Student: Which surface of the target does this nanobody cover? The target is human FERM and PDZ domain-containing protein 2 (FRMPD2).

Target sequence: RDLCVVLLNGQHLEVKCDVESTVGAVFNAVTSFANLEELTYFGLAYMKSKEFFFLDSETRLCKIAPEGWREQPQKTSMNTFTLFLRIKFFVSHYGLLQHSLTRHQFYLQLRKDILEERLYCNEEILLQLGVLALQAEFGNYPKEQVESKPYFHVEDYIPASLIERMTALRVQVEVSEMHRLSSALWGEDAELKFLRVTQQLPEYGVLVHQVFSEKRRPEEEMALGICAKGVIVYEVKNNSRIAMLRFQWRETGKISTYQKKFTITSSVTGKKHTFVTDSAKTSKYLLDLCSAQHGFNAQMG

Starting binder: EVQLVESGGGLVQPGGSLTLSCAASGFTFYAIRLAWYRQAPGKKRELVAYITEGGSTVYMDSVKGRFTISRDNAKNSVYLQMNSLRAEDTAVYYCAKMTGYDTATGTYSYDYWGQGTLVTVSS

Tutor: It covers a target strand around Lys254 to Thr257 and a helix bearing Lys284, Leu287, Asp288, Ser291 and His294. The binder's CDR3 loop pairs with the strand, backbone to backbone, and rests Tyr101 and Tyr108 on the helix. Numbering is sequential along each chain, with no antibody scheme. All structures and outcomes here are predicted by a model, not measured.

Student: What does the mutation G100V do to binding strength?

Tutor: Predicted binding strength drops sharply. Binder Gly100, in CDR3, just brushes the target's strand and Leu287, and with valine there is no reliable placement for the binder. Its neighbours both hydrogen-bond to the strand's backbone, so there may be little room for a side chain. The starting design stays as the incumbent, our best so far.

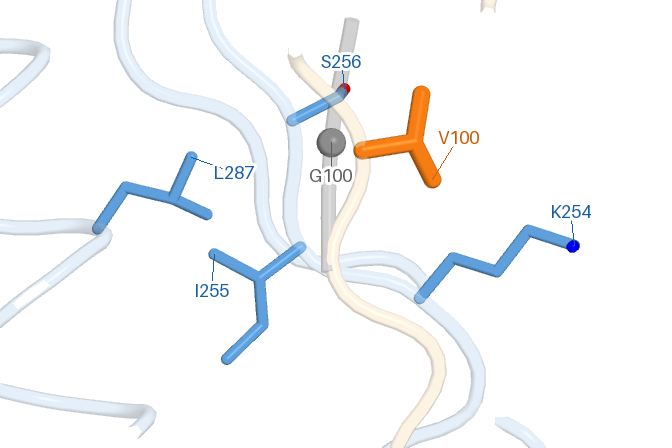
G100V beside target Lys254, Ile255, Ser256 and Leu287, with the old residue gray, the new one orange and the target blue. Throughout, dashed lines are the polar contacts of just the one model drawn; the discussion ignores those that don't recur across predictions.

Student: Does D102S+Y108V undermine what the incumbent does well?

Tutor: Yes, it is predicted to undermine it badly. In CDR3, Asp102 only grazes target Gly253, but Tyr108 lies against target Leu287 and Ser291 and hydrogen-bonds to Asp288. The variant has no convincing bound arrangement. Valine lacks tyrosine's reach and hydroxyl, a plausible cause, though the two mutations cannot be separated.

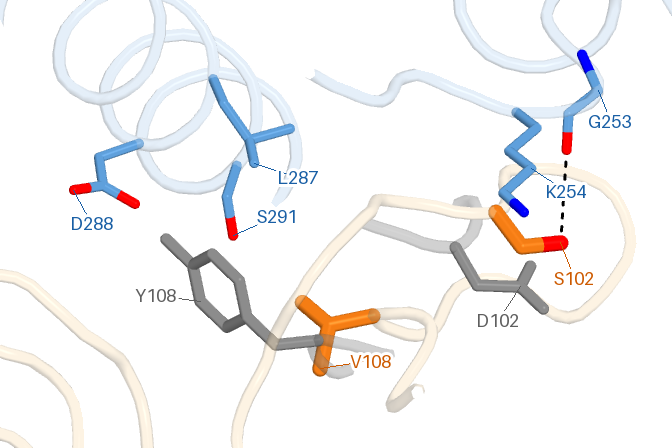
D102S+Y108V with target Gly253, Lys254, Leu287, Asp288 and Ser291.

Student: Does the S109Y variant retain, exceed or fall short of the incumbent's binding?

Tutor: It exceeds it in the prediction and becomes the incumbent. Ser109 in CDR3 hydrogen-bonds to target Lys254, whereas tyrosine packs against that lysine, whose long hydrocarbon stem may suit a ring. Binder Asp111 loses its salt bridge to Lys254, but binder Asp102 settles against it. Hydrogen bonds also appear from binder Thr28 to target Gln259 and from binder Thr103 to target Thr252.

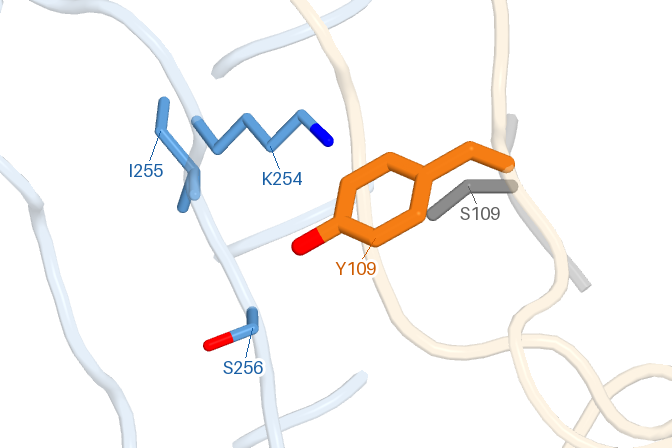
S109Y with target Lys254, Ile255 and Ser256.

Student: After G26F, does the binder bind more or less avidly?

Tutor: Far less avidly, the model suggests. Gly26 in CDR1 hydrogen-bonds through its backbone to target Tyr258, and with phenylalanine the binder's position becomes uncertain. Glycine permits backbone shapes that other residues resist, so the loop may need that freedom.

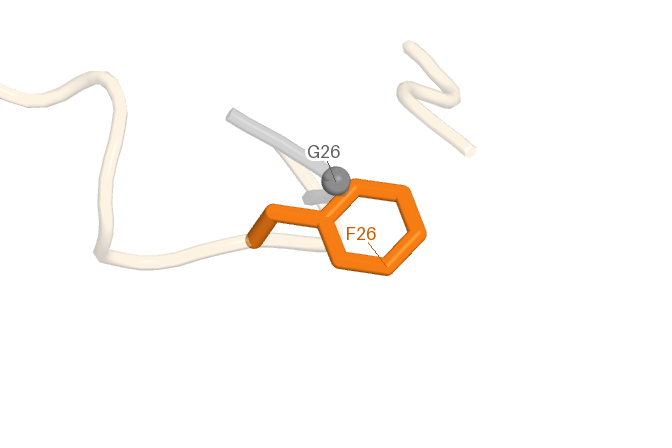
G26F, with the old binder laid onto the new pose.

Student: What is the impact of T28S?

Tutor: Computed binding strength decreases. Thr28 in CDR1 hydrogen-bonds to target Gln259 and leans on Ala280, while serine hardly reaches either. Threonine's methyl group probably supplies packing and steadies the hydroxyl. Elsewhere, binder Gly54 gains a backbone hydrogen bond to target Lys63, and binder Ser56 leaves target Glu58.

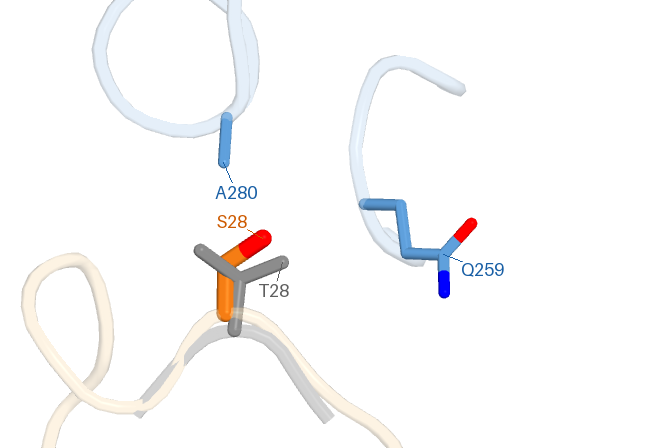
T28S with target Gln259 and Ala280.

Student: Does M98D undermine the incumbent's strengths?

Tutor: Yes, severely, by the prediction. Met98 in CDR3 lies against target Lys284 and Leu287, and aspartate yields no trustworthy complex. An acid beside a lysine sounds attractive, but one this short may give up the packing and bury its charge without reaching a partner.

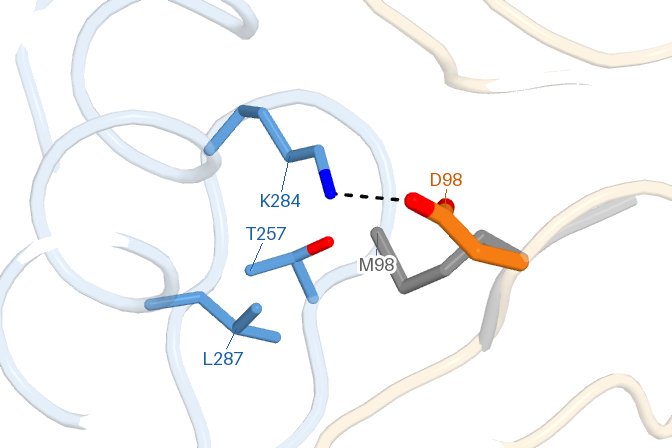
M98D with target Thr257, Lys284 and Leu287.

Student: Does M98E retain, exceed or fall short of the incumbent's binding?

Tutor: It is predicted to exceed it, and is carried forward. Binder Glu98 gives up target Leu287 but still lies along Lys284, now with a salt bridge. Glutamate is one carbon longer than aspartate, which may provide the necessary reach. The gain comes despite the like charge of target Asp288 nearby and the loss of binder Thr28's hydrogen bond.

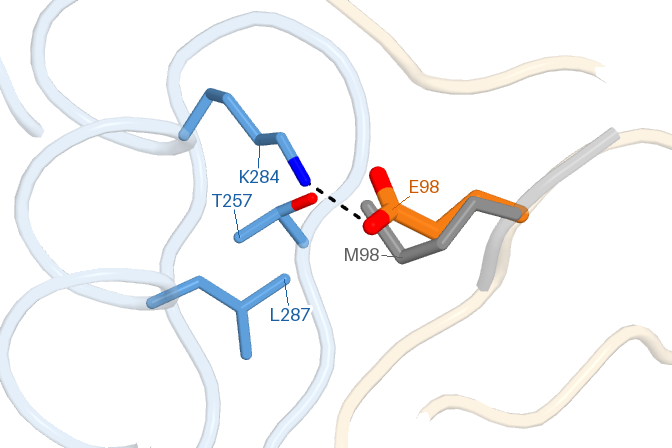
M98E with target Thr257, Lys284 and Leu287.

Student: After Y30S+I32Y+E53H, is binding more or less avid?

Tutor: More avid, as modelled, so all three enter the incumbent. In CDR1, position 30 has no lasting contact before or after, while Tyr32 reaches target Lys284, which isoleucine does not. In CDR2, Glu53 touches that lysine but sits near the negative target Asp288, whereas His53 packs and hydrogen-bonds with target Asp56. Added packing and reduced repulsion could both help, even as binder Thr28 and Ala31 leave target Ala280, but no single mutation can take the credit.

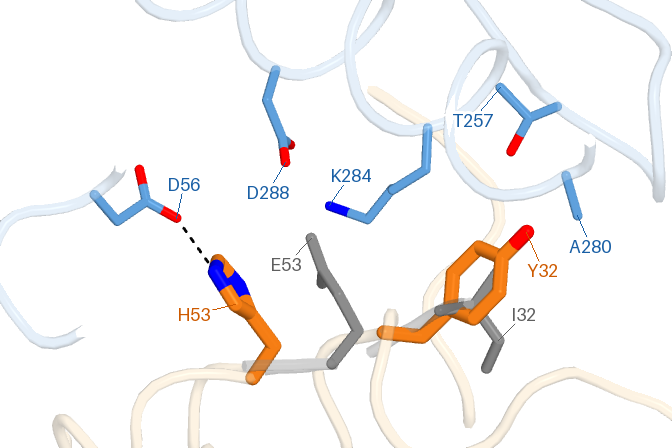
I32Y+E53H with target Asp56, Thr257, Ala280, Lys284 and Asp288.

Student: How does D102L+Y108K affect binding strength?

Tutor: Predicted strength falls steeply. Binder Asp102 rests on target Lys254, and binder Tyr108 covers target Leu287 while hydrogen-bonding to Asp288 and Ser291. The variant finds no dependable pose. Lysine might pair with an acid, but it seems a poor substitute for a broad ring, and the leucine may share the blame.

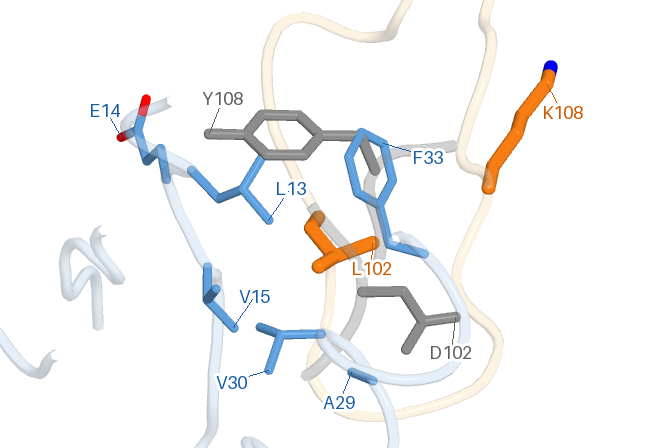
D102L+Y108K, with the old binder laid onto the new pose, near target Leu13, Glu14, Val15, Ala29, Val30 and Phe33.

Student: Does E98L undermine what the incumbent achieves?

Tutor: Yes, the model ranks it far lower. Binder Leu98 still touches target Lys284 but cannot form the salt bridge, and binder His53 loses its hydrogen bond to target Asp56. New contacts, including binder Val2 on target Tyr258, do not compensate. Taken with methionine and aspartate, this suggests that position 98 does best with both length and negative charge.

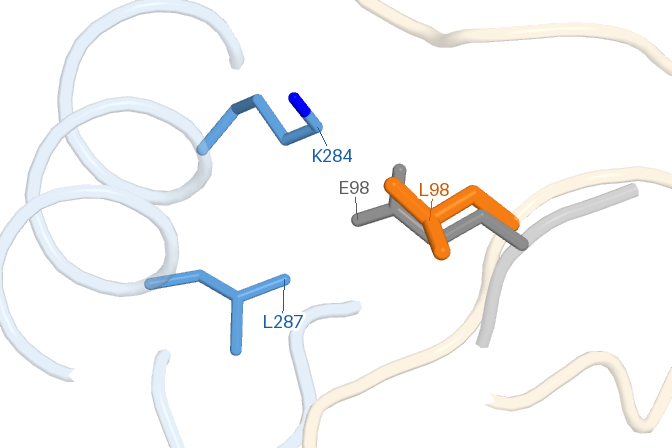
E98L with target Lys284 and Leu287.

Student: Does H53E+G100N match, exceed or fall short of the incumbent?

Tutor: Its predicted binding falls far short. Binder His53 hydrogen-bonds to target Asp56, and binder Gly100 skims target Ile255, Ser256 and Leu287. The variant cannot be placed with any certainty. It returns an acid to the vicinity of target aspartates and adds a side chain where valine also fares badly, so either mutation could be responsible.

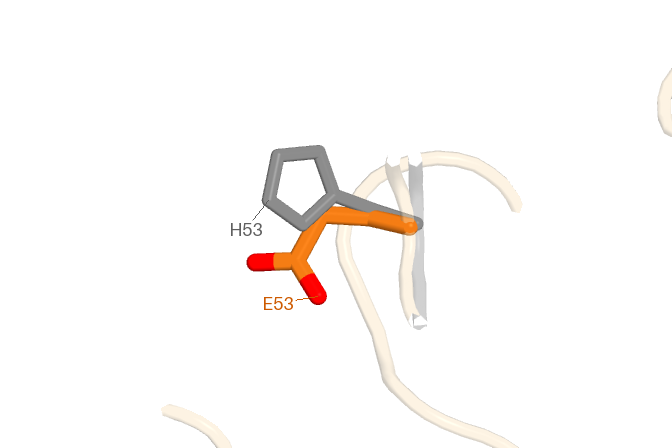
H53E, with the old binder laid onto the new pose.

Student: With T103H, does the binder hold on more or less avidly?

Tutor: Much less avidly, according to the prediction. Thr103 in CDR3 hydrogen-bonds to the target backbone at Trp249, Thr252 and Gly253. Histidine loses those side-chain bonds, though it keeps the backbone pairing, touches more of the target and hydrogen-bonds to target His294. Meanwhile binder Tyr101 loses its hold on His294, and binder Tyr108 its hydrogen bond to target Ser291. The larger ring may gain its contacts at their expense.

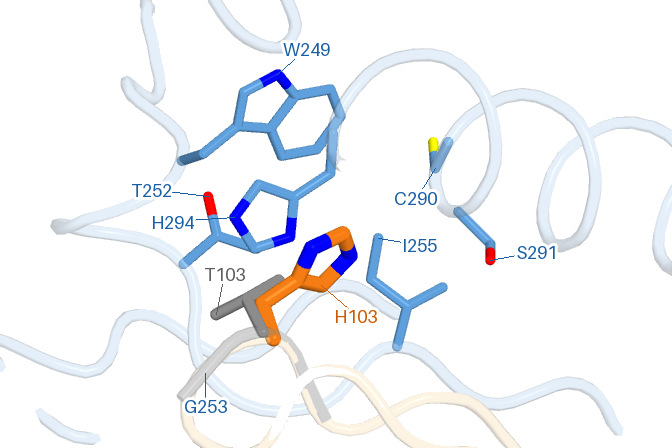
T103H with target Trp249, Thr252, Gly253, Ile255, Cys290, Ser291 and His294.

Student: What effect does A31D+T103V have on binding strength?

Tutor: Computed strength increases, making this the incumbent. In CDR1, Ala31 scarcely meets target Lys284, whereas Asp31 forms a salt bridge with target Lys63. Binder Val103, about the size of threonine, keeps the backbone pairing with target Gly253 and nestles among Trp249, Thr252, Ile255 and His294 without dislodging binder Tyr101. Binder Thr52 and Ser56 also gain hydrogen bonds to target Glu58. The charge pair, the compact nonpolar fit or both could explain the gain.

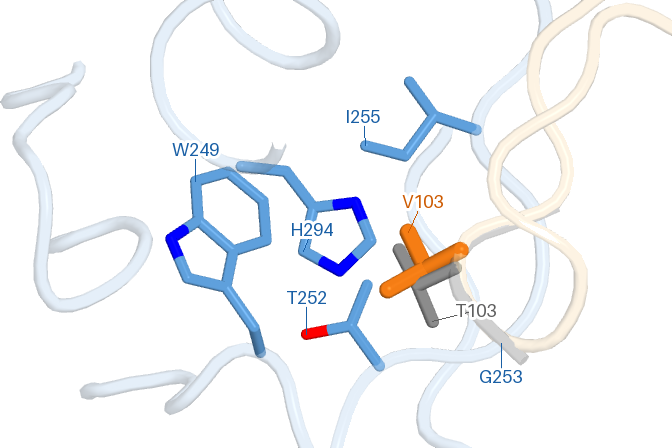
T103V with target Trp249, Thr252, Gly253, Ile255 and His294.

Student: Does H53K undermine the incumbent?

Tutor: No, it keeps pace in the prediction, and histidine stays. Binder His53 rests against target Asp56, while lysine forms salt bridges with Asp56 and Asp288 but approaches the positive target Lys284. Binder Asp31 also loses its salt bridge, and the hydrogen bonds to target Glu58 disappear. Gains and losses appear to cancel.

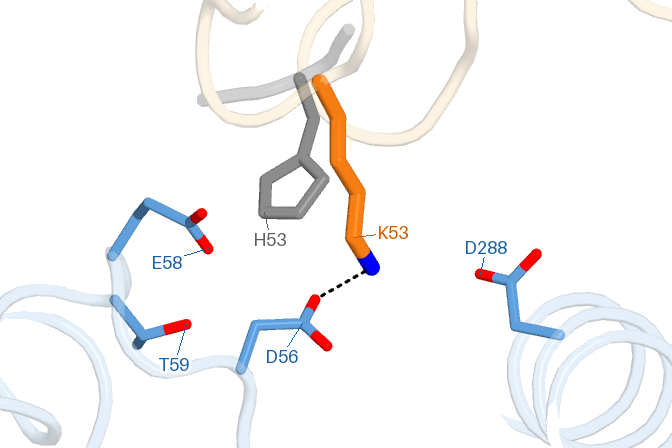
H53K with target Asp56, Glu58, Thr59 and Asp288.

Student: Does G100Y+Y108K retain, exceed or fall short of the incumbent's binding?

Tutor: It is predicted to fall far short. Binder Gly100 sits close to the target's strand, and binder Tyr108 engages target Leu287, Asp288 and Ser291. With both replaced, no credible complex emerges. Crowding at the strand and lost packing on the helix are both plausible, in line with the other variants at these positions.

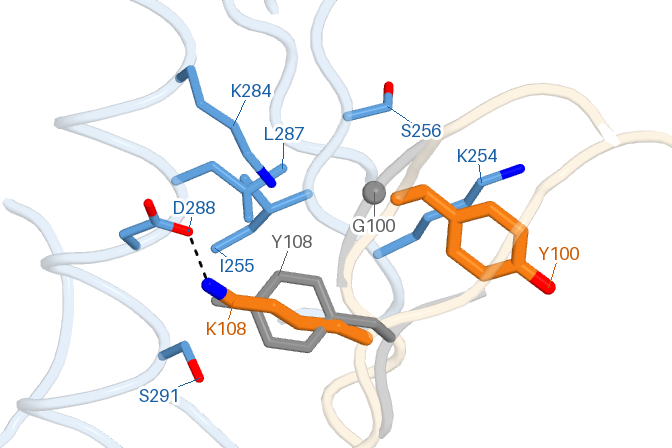
G100Y+Y108K with target Lys254, Ile255, Ser256, Lys284, Leu287, Asp288 and Ser291.

Student: Which design ranks highest overall?

Tutor: The one carrying Y30S+A31D+I32Y+E53H+M98E+T103V+S109Y. It ranks far above the start, and its interface is predicted with confidence.

Final binder: EVQLVESGGGLVQPGGSLTLSCAASGFTFSDYRLAWYRQAPGKKRELVAYITHGGSTVYMDSVKGRFTISRDNAKNSVYLQMNSLRAEDTAVYYCAKETGYDVATGTYYYDYWGQGTLVTVSS

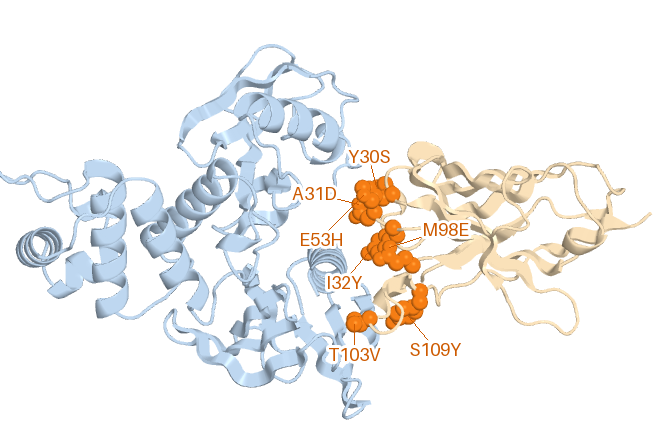
The final complex, with the target pale blue, the binder pale orange and side chains that differ from the start as orange spheres.

Student: So what does this target want from a binder?

Tutor: The predictions favor a CDR3 that pairs with the target's strand through the backbone of binder positions 99, 101 and 103, with glycine at 100. They favor binder tyrosines at 101 and 108 against the helix, another at 109 on target Lys254, and glutamate at binder position 98 to reach target Lys284.

Support is less direct for binder Val103, for Asp31 facing target Lys63 and for Tyr32 on target Lys284, because each arrives with other mutations. At binder position 53, histidine and lysine serve about equally beside target Asp56.

In the binder, the predictions argue against a side chain at 100, bulk at 26 or 103, a short acid or a nonpolar residue at 98, and trimming Thr28 to serine. Replacing Tyr108 also looks costly, though that evidence comes only from paired mutations.